# Tuning a nanobody against an IS200-like transposase domain

The target, a transposase IS200-like domain-containing protein from the Bacteroidota/Chlorobiota group: MPDINFDYHPQFFTATILNWQKLLIEDDFKDIIIDSLLYLKKEGSIVIYAFVIMPNHLHLIWQIQDGYKRGSIQLRFLKYTAQKMKFRLIDTQDTRLNKFKVNSTDREYQFWERNSLSVDLWTPTVLVQKLDYIHSNPLQDKWQLAELPEQYKYSSANFYETGIDSFGLLTHHSGN

The starting binder, a 112-residue nanobody: EVQLVESGGGLVQAGGSLRLSCVASGITISFDQLAWYRQPPGNERDWVATIALDATKYADSVKGRFTVSRDNAKNTLYLQMNSLEPEDTATYYCWDLDQEIWGQGTLVTVSS

Predicted complex (target, then binder):
């Protein structure tokens, strides 16, 4: 194990919408995710190497910065995005809100599956594998959201292909 | 041609143990994020455990009783279930997050 401080190693993070609902199919909801990532980046708590936002889930390759804890950052991200998705559905009187109502003592609604996990990427080989996986998600037969990885707007693929970072989120994993 | 096949389910008395297996074919699972889910009779599918590389995470209801593991040489995901309770009765599914495929499920029944 090359690094004893797991909070500061690059991590692969996946979050899934409750019951795999396709809430993120609309760009307004994907933009909630983008806005939360931009906030954390501006705060200096994360560096983001890669992402993809799919209709029902997202993947990140990110690195928690010194002075912050992975669990705290993940919790803040999930809570903030859930609150914004809830308010968006309320504000538009969207009946999909009912799909997220839960029987819980501490909350009325839940937007994320509890299965989220951050996984340390110990080697460049594993990091590149996950990068390639993330960028190919929109091309999967069941999604077919793009013909080439760089054509999908809500993905870091175009940054790695052309250097263009449309959302201002990204840092190259190699430091270049 | 890519598939996951669960096995090891059955009838067990409360307090007992079972080991579930999920054998993958058509893919190598060494770097995939894998999970166990369960569907109690008449209910929605609930998350149980996730494994990715060397990290694991468990639902609160099974923490300390269940252990997820993987044998890369056998291309197999495992769920060791100890101290089983009647509430653990469900069809258990493996899920490969990277391939986005489910197994067929294996039924576990825990009798009091």
């Amino acid at each position: 194990m090359p690094d004893i401080n797991f909070d500061y190693h690059p991590q692969f993070f996946t979050a899934t919408i409750l019951n795999w609902q396709k809430l993120l199919i609309e760009d307004d909801f994907k933009d909630i995710i983008i806005d939360s990532l931009l906030y954390l980046k501006k705060e200096g708590s994360i560096v983001i190497y890669a992402f993809v936002i799919m209709p029902n889930h997202l993947h990140l390759i990110w690195q928690i910065q010194d002075g912050y804890k992975r669990g705290s950052i993940q919790l803040r991200f999930l809570k903030y995005t859930a609150q914004k998705m809830k308010f968006r559905l309320i504000d538009t009187q969207d009946t999909r809100l009912n799909k997220f109502k839960v029987n819980s003592t501490d909350r009325e609604y839940q937007f994320w599956e509890r299965n989220s996990l951050s996984v340390d990427l110990w080697t460049p080989t594993v990091l590149v594998q996950k990068l390639d996986y993330i960028h190919s998600n929109p091309l999967q037969d069941k999604w077919q959201l793009a013909e080439l990885p760089e054509q999908y707007k809500y993905s870091s693929a175009n940054f790695y292909e052309t250097g263009i970072d449309s959302f201002g989120l990204l840092t190259h994993h190699s430091g270049n | 041609e890519v598939q996951l096949v669960e096995s090891g389910g059955g009838l067990v008395q409360a307090g007992g143990s079972l080991r579930l297996s999920c054998v993958a074919s058509g893919i190598t699972i060494s770097f995939d994020q894998l999970a166990w889910y369960r569907q109690p009779p008449g209910n929605e599918r609930d998350w149980v455990a996730t494994i990715a590389l060397d990290a694991t995470k468990y639902a609160d209801s099974v923490k300390g009783r269940f252990t997820v593991s993987r044998d890369n040489a056998k291309n197999t995901l495992y769920l060791q279930m100890n101290s089983l309770e009647p509430e653990d009765t469900a069809t258990y599914y493996c899920w490969d997050l990277d391939q986005e495929i489910w197994g067929q499920g294996t039924l576990v029944t825990v009798s009091s």

The site on the target spanned strands (including Phe12, Thr14, His57, His59, Leu117 and Val119), a helical stretch from Val126 to Asn137, and loops carrying Trp20, Asn115 and Gln140 through Trp143.

Every structure and binding outcome here came from computation, with nothing measured in the lab. Each variant was built on the best design so far, the baseline, and compared with it. Numbering runs sequentially along each chain, without an antibody numbering scheme.

## L97K

The first mutation put a positive charge in place of Leu97, in the nanobody's CDR3 loop. The starting design had no dependable docked position, so its residues had no known partners.

Here's the deal with L97K: it was predicted to bind worse. Its placement was also uncertain, leaving no contacts to explain why.

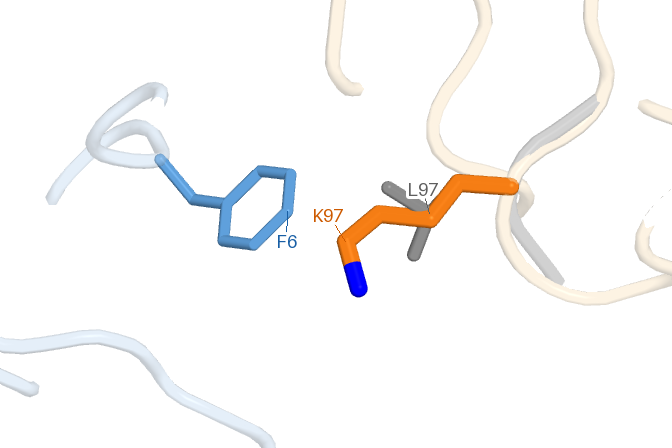
L97K near target Phe6, with the old binder overlaid on the new pose, the old side chain in gray, the new in orange and target residues in blue. Throughout, dashed lines are the polar contacts of just the one model drawn; only those that persist from model to model count as bonds in the text.

## E100R

This mutation reversed the charge of Glu100, also in CDR3. Relative to the baseline, E100R was likely detrimental to binding. No convincing complex emerged, so the cause stayed open.

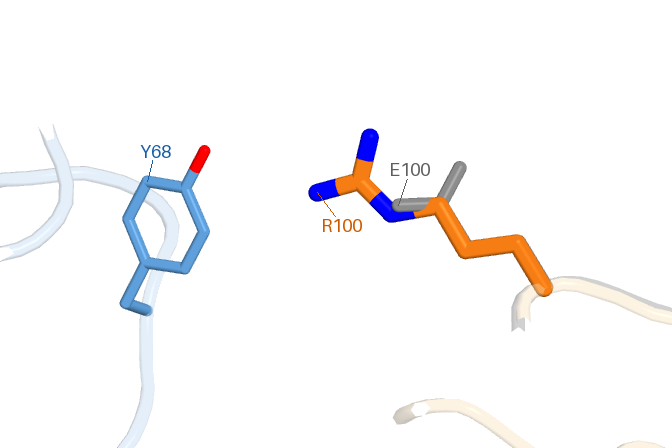
E100R near target Tyr68, with the old binder overlaid on the new pose.

## T50Q

In CDR2, Thr50 became the longer, still polar glutamine. The predicted call was reduced binding, again without a trustworthy pose.

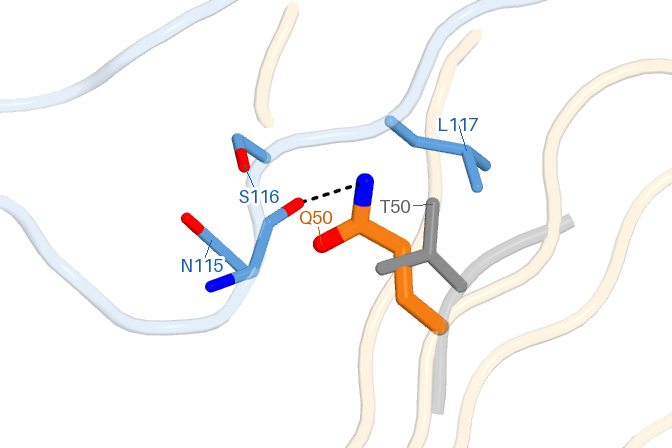
T50Q beside target Asn115, Ser116 and Leu117.

## A55I

Ala55, further along CDR2, gave way to a bulky, branched isoleucine. The short version: likely worse binding. The added hydrophobic surface did not settle the nanobody into place.

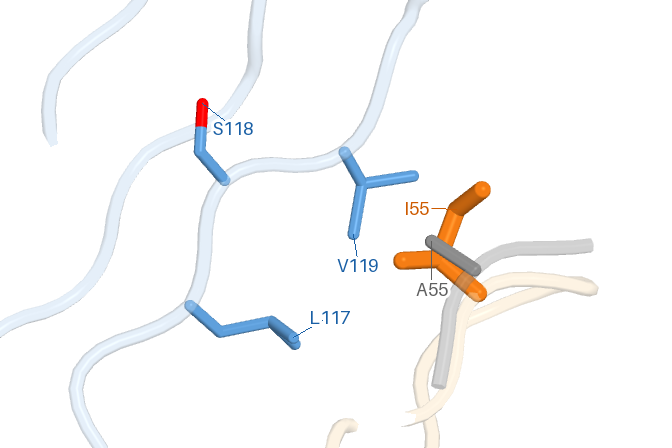
A55I beside target Leu117, Ser118 and Val119.

## T50A

Alanine shrank the binder's Thr50 and removed its hydroxyl. Predicted affinity was reduced, and docking remained ambiguous. Both replacements had trailed threonine, with no clear structural reason.

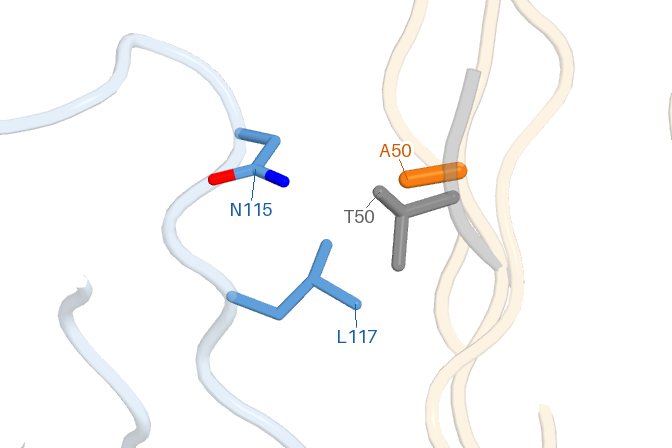
T50A beside target Asn115 and Leu117.

## A52L/L97E

This variant enlarged Ala52 in CDR2 and put a negative charge at Leu97 in CDR3. With both in place, modelled binding was weaker than the baseline's. The pose was unreliable, and neither mutation could be singled out.

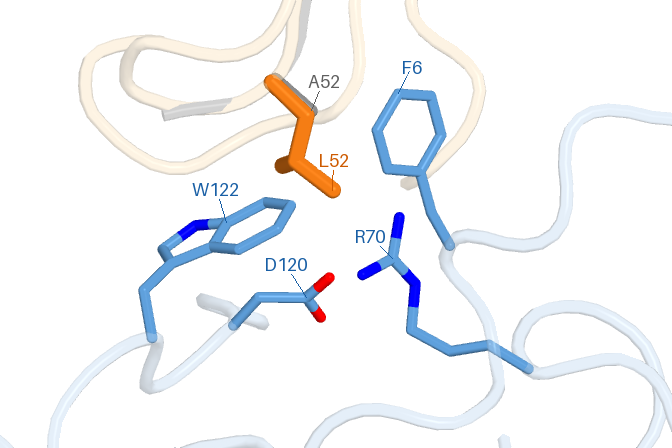
A52L near target Phe6, Arg70, Asp120 and Trp122, with the old binder overlaid on the new pose.

## Q33R

In CDR1, neutral Gln33 became a longer, positively charged arginine. The variant was predicted to bind worse, and its position on the target was too doubtful to interpret.

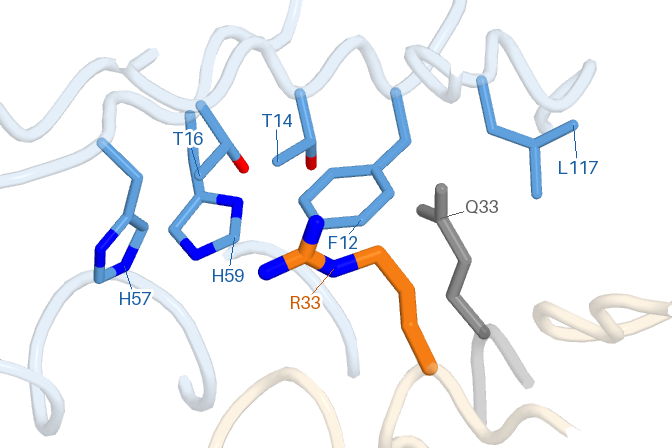
Q33R among target Phe12, Thr14, Thr16, His57, His59 and Leu117.

## F31L

Phe31 in CDR1, still without known partners, traded its aromatic ring for a smaller leucine. F31L was likely beneficial for binding, and it became the baseline.

A credible pose appeared, with Leu31 making a backbone hydrogen bond to target Lys130. Since that bond needs no particular side chain, leucine may simply have fitted against the helix more easily while staying hydrophobic.

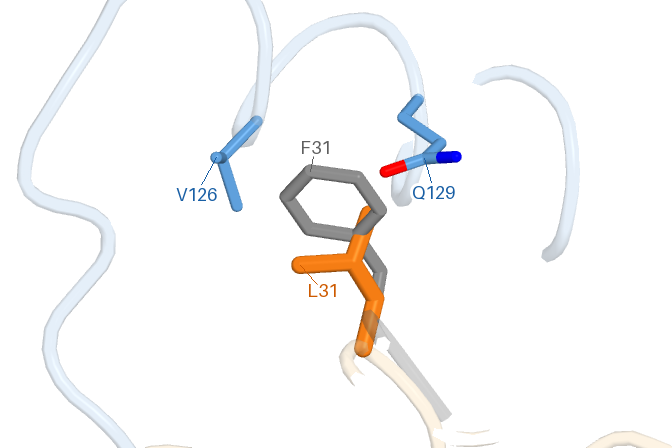
F31L beside target Val126 and Gln129.

## I51G/A55L

These CDR2 mutations stripped the side chain from Ile51, which grazed target Leu117, and enlarged Ala55, which rested on target Leu117 and Val119.

The predicted call was sharply reduced binding, and the defined pose was lost. Glycine may have loosened the loop, or leucine may have crowded the strand; the pair could not distinguish these.

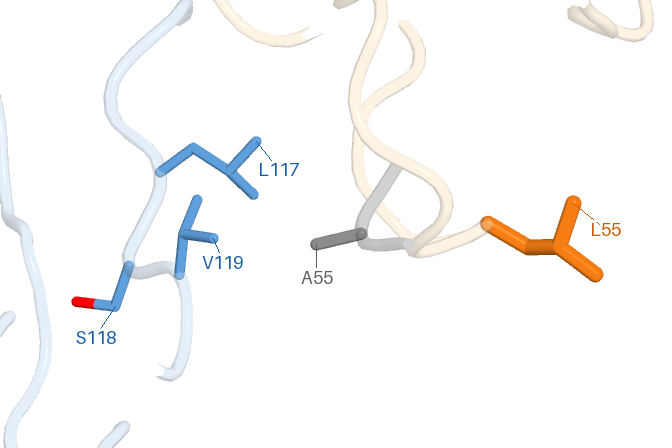
A55L on the earlier design's pose, beside target Leu117, Ser118 and Val119.

## A55G

Here the binder's Ala55 lost the methyl group that lay against target Leu117 and Val119.

The short version: likely much worse binding, with no reliable placement. That methyl may have been an important hold on the hydrophobic strand, since neighboring Ala52 in the binder hardly reached it.

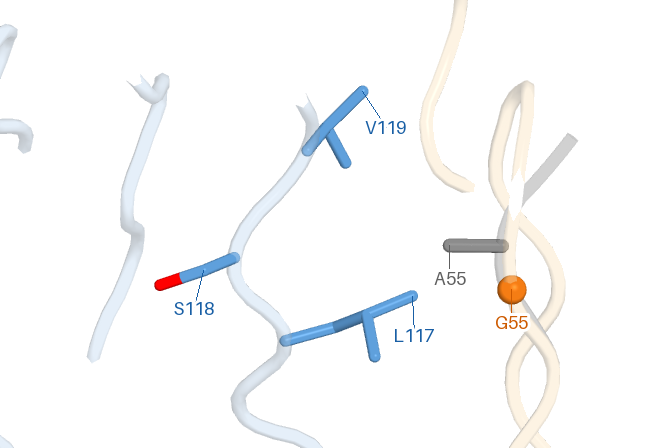
A55G beside target Leu117, Ser118 and Val119.

## A52V/A55G

This variant paired the same glycine with valine in place of the binder's Ala52, which only brushed target Leu117 and Val119. Predicted affinity improved, and both mutations joined the baseline.

Val52 nestled against target Phe12, Leu117 and Val119, while Gly55 made little contact. The gain came despite binder Leu97 leaving target Thr14 and binder Glu100 losing a backbone hydrogen bond to target Lys142.

Because A55G alone had fared so poorly, valine made the difference in this background, plausibly by taking over the hydrophobic patch. Whether glycine helped was unknown, as A52V was never tried alone.

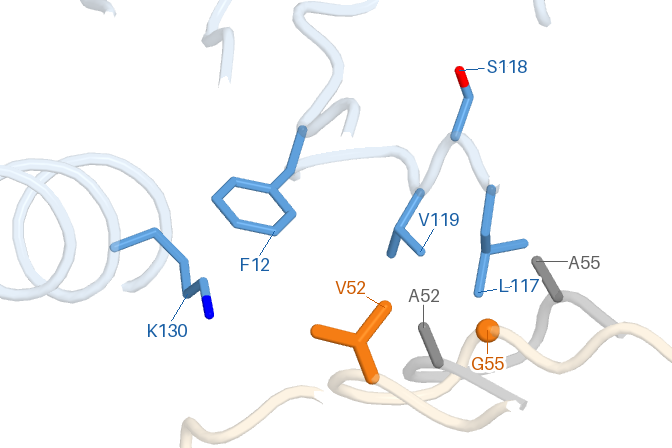
A52V/A55G beside target Phe12, Leu117, Ser118, Val119 and Lys130.

## Q99R

Gln99 in CDR3, which had a backbone hydrogen bond to target Lys142, became arginine. With Q99R in place, modelled binding was far stronger, and the mutation was carried forward.

Arg99 itself only skimmed target Gln140 and Lys142. Its neighbor Asp98, however, gave up a backbone hydrogen bond to target Gln140, gained hydrogen bonds to target His57 and Asn137, and settled against His59. The benefit was probably indirect, with CDR3 seating its aspartate better among these polar groups.

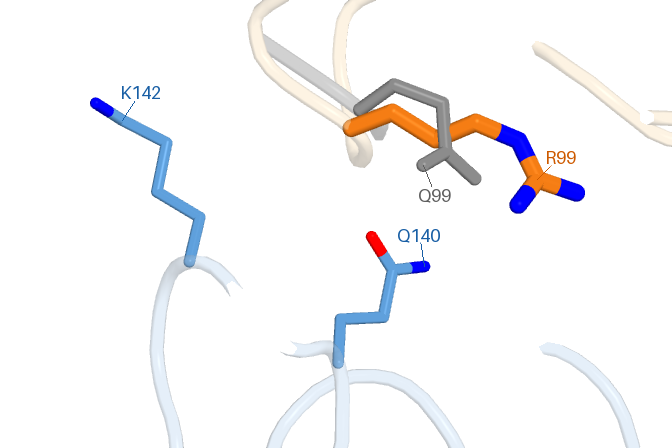
Q99R beside target Gln140 and Lys142.

## R99N

The binder's Arg99, in light contact with target Gln140 and Lys142, became a short, neutral asparagine. This variant was predicted to bind far worse.

Asn99 kept the same faint contacts, but binder Asp98 lost its hydrogen bond to target His57 and its packing on His59, and binder Asp32 stopped packing on target Tyr133. Length or positive charge at position 99 seemed to support contacts elsewhere.

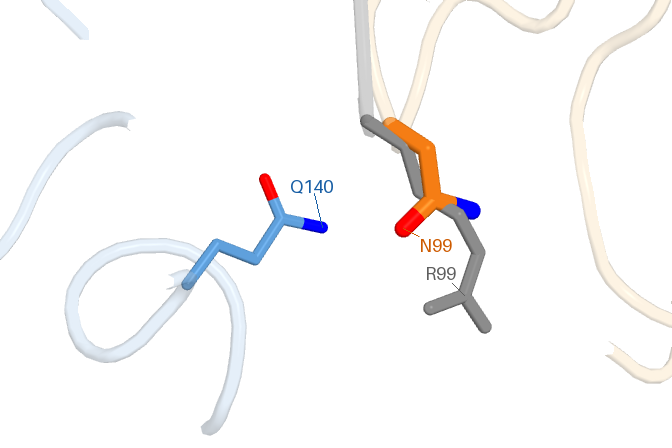
R99N beside target Gln140.

## D32E/R99K

Both mutations conserved charge. Asp32 in CDR1 leaned on target Tyr133 and hydrogen-bonded to it, while the binder's Arg99 brushed target Gln140 and Lys142. The pair was likely beneficial for binding and became the baseline.

Glu32 kept both interactions with Tyr133, Lys99 packed on Gln140, and binder Leu97 returned to target Thr14. Lysine fitted the apparent preference for a long, positive side chain, but the credit could not be divided between the mutations.

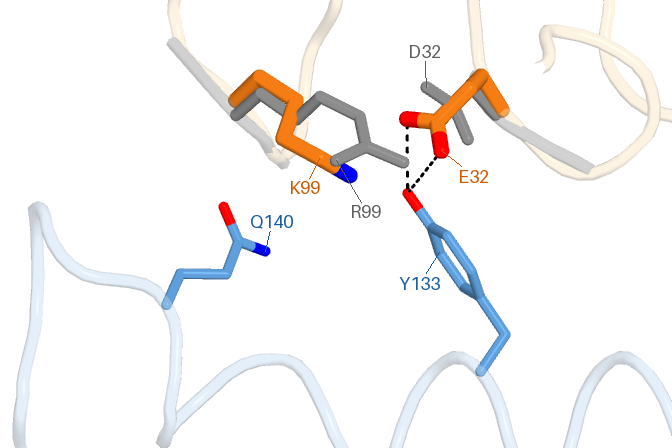
D32E/R99K beside target Tyr133 and Gln140.

## E32Y/D98S

This variant replaced two of the binder's acids. Glu32 engaged target Tyr133, and Asp98 hydrogen-bonded to target His57, His59, Tyr133 and Asn137.

The predicted call was a steep drop in binding, with no secure pose. Serine is shorter and uncharged, and probably could not sustain a carboxylate's hydrogen-bond network. A bulky tyrosine at position 32 may also have contributed.

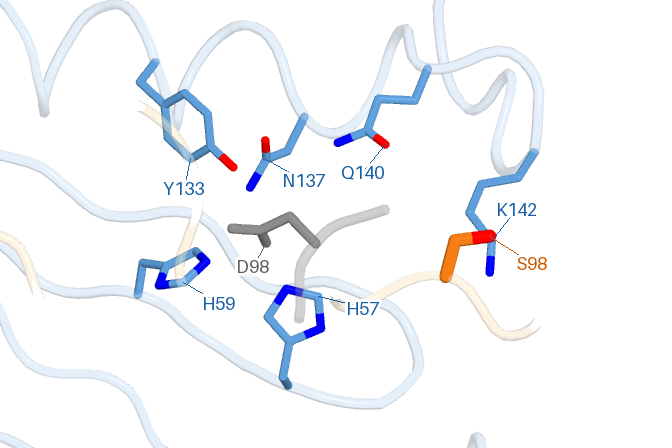
D98S on the earlier design's pose, among target His57, His59, Tyr133, Asn137, Gln140 and Lys142.

## L31N

The binder's Leu31 by now lay against target Gln129, Lys130 and Tyr133, retaining its backbone hydrogen bond to Lys130. Asparagine offered a similar shape with a polar tip.

The short version: likely much worse binding, and the docking became uncertain. Although those target residues have polar ends, their carbon chains and ring can form a greasy surface. Given the earlier phenylalanine result, this spot seemed to need both hydrophobicity and modest size.

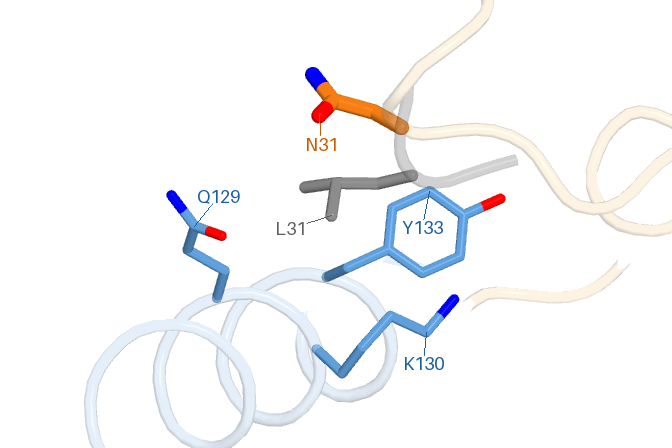
L31N on the earlier design's pose, beside target Gln129, Lys130 and Tyr133.

## T56Q

Thr56 in CDR2, which just reached target Leu117, became glutamine. Predicted affinity was essentially unchanged, so the baseline kept threonine. Gln56 made equally marginal contact, suggesting a position at the rim of the interface.

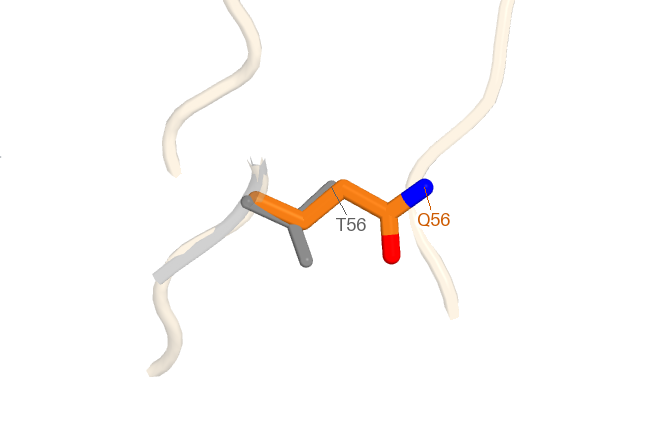
T56Q, with no target residue close enough to be drawn.

## The resulting design

The best design carried F31L/D32E/A52V/A55G/Q99K. It had a confidently modelled interface and was predicted to bind far better than the start.

Its sequence: EVQLVESGGGLVQAGGSLRLSCVASGITISLEQLAWYRQPPGNERDWVATIVLDGTKYADSVKGRFTVSRDNAKNTLYLQMNSLEPEDTATYYCWDLDKEIWGQGTLVTVSS

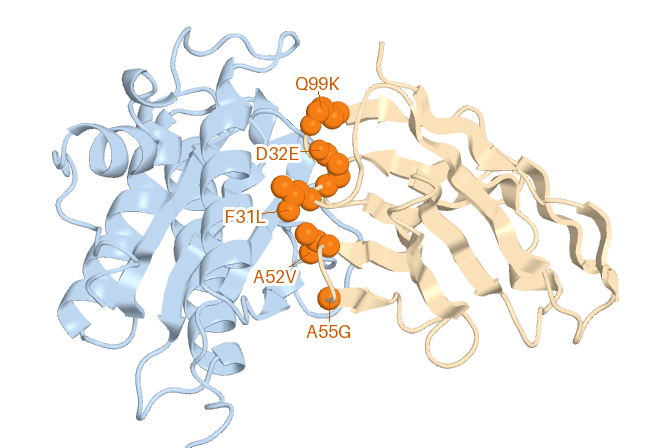
The whole final complex, with the target in pale blue, the binder in pale orange and side chains that differ from the start as orange spheres.

## What this target wants from a binder

The predictions favored a compact hydrophobic side chain at binder position 31, against the target helix, with leucine preferred to phenylalanine or asparagine. They also favored covering target Phe12, Leu117 and Val119, as Val52 did. Glycine at binder position 55 worked only alongside that valine, and both variants with a bulky residue at 55 fell behind, though one also carried I51G.

On the polar side, the models favored Asp98 reaching target His57, His59, Tyr133 and Asn137, together with an acid at position 32 facing Tyr133. Replacing both acids at once was costly. Position 99 did best with lysine or arginine and worse with neutral amides.

Unchanged binder residues completed the modelled interface. Gln33 hydrogen-bonded to target Thr14, Thr50 packed on target Leu117, Leu97 lay on target Thr14 and His57, and Glu100 formed a salt bridge with target Lys142. Early variants at these positions all lowered predicted binding, which argues for keeping them, although those poses were uncertain.

Other contacts went untested: binder Tyr37, Trp95 and Trp102 on target Trp20, binder Leu53 on target Val119, Val126 and Lys130, and binder Lys57 against the target backbone at Arg114 and Ser116. Overall, the predictions favored snug hydrophobic packing on the target's strands and helix, with a well-seated carboxylate at its histidines.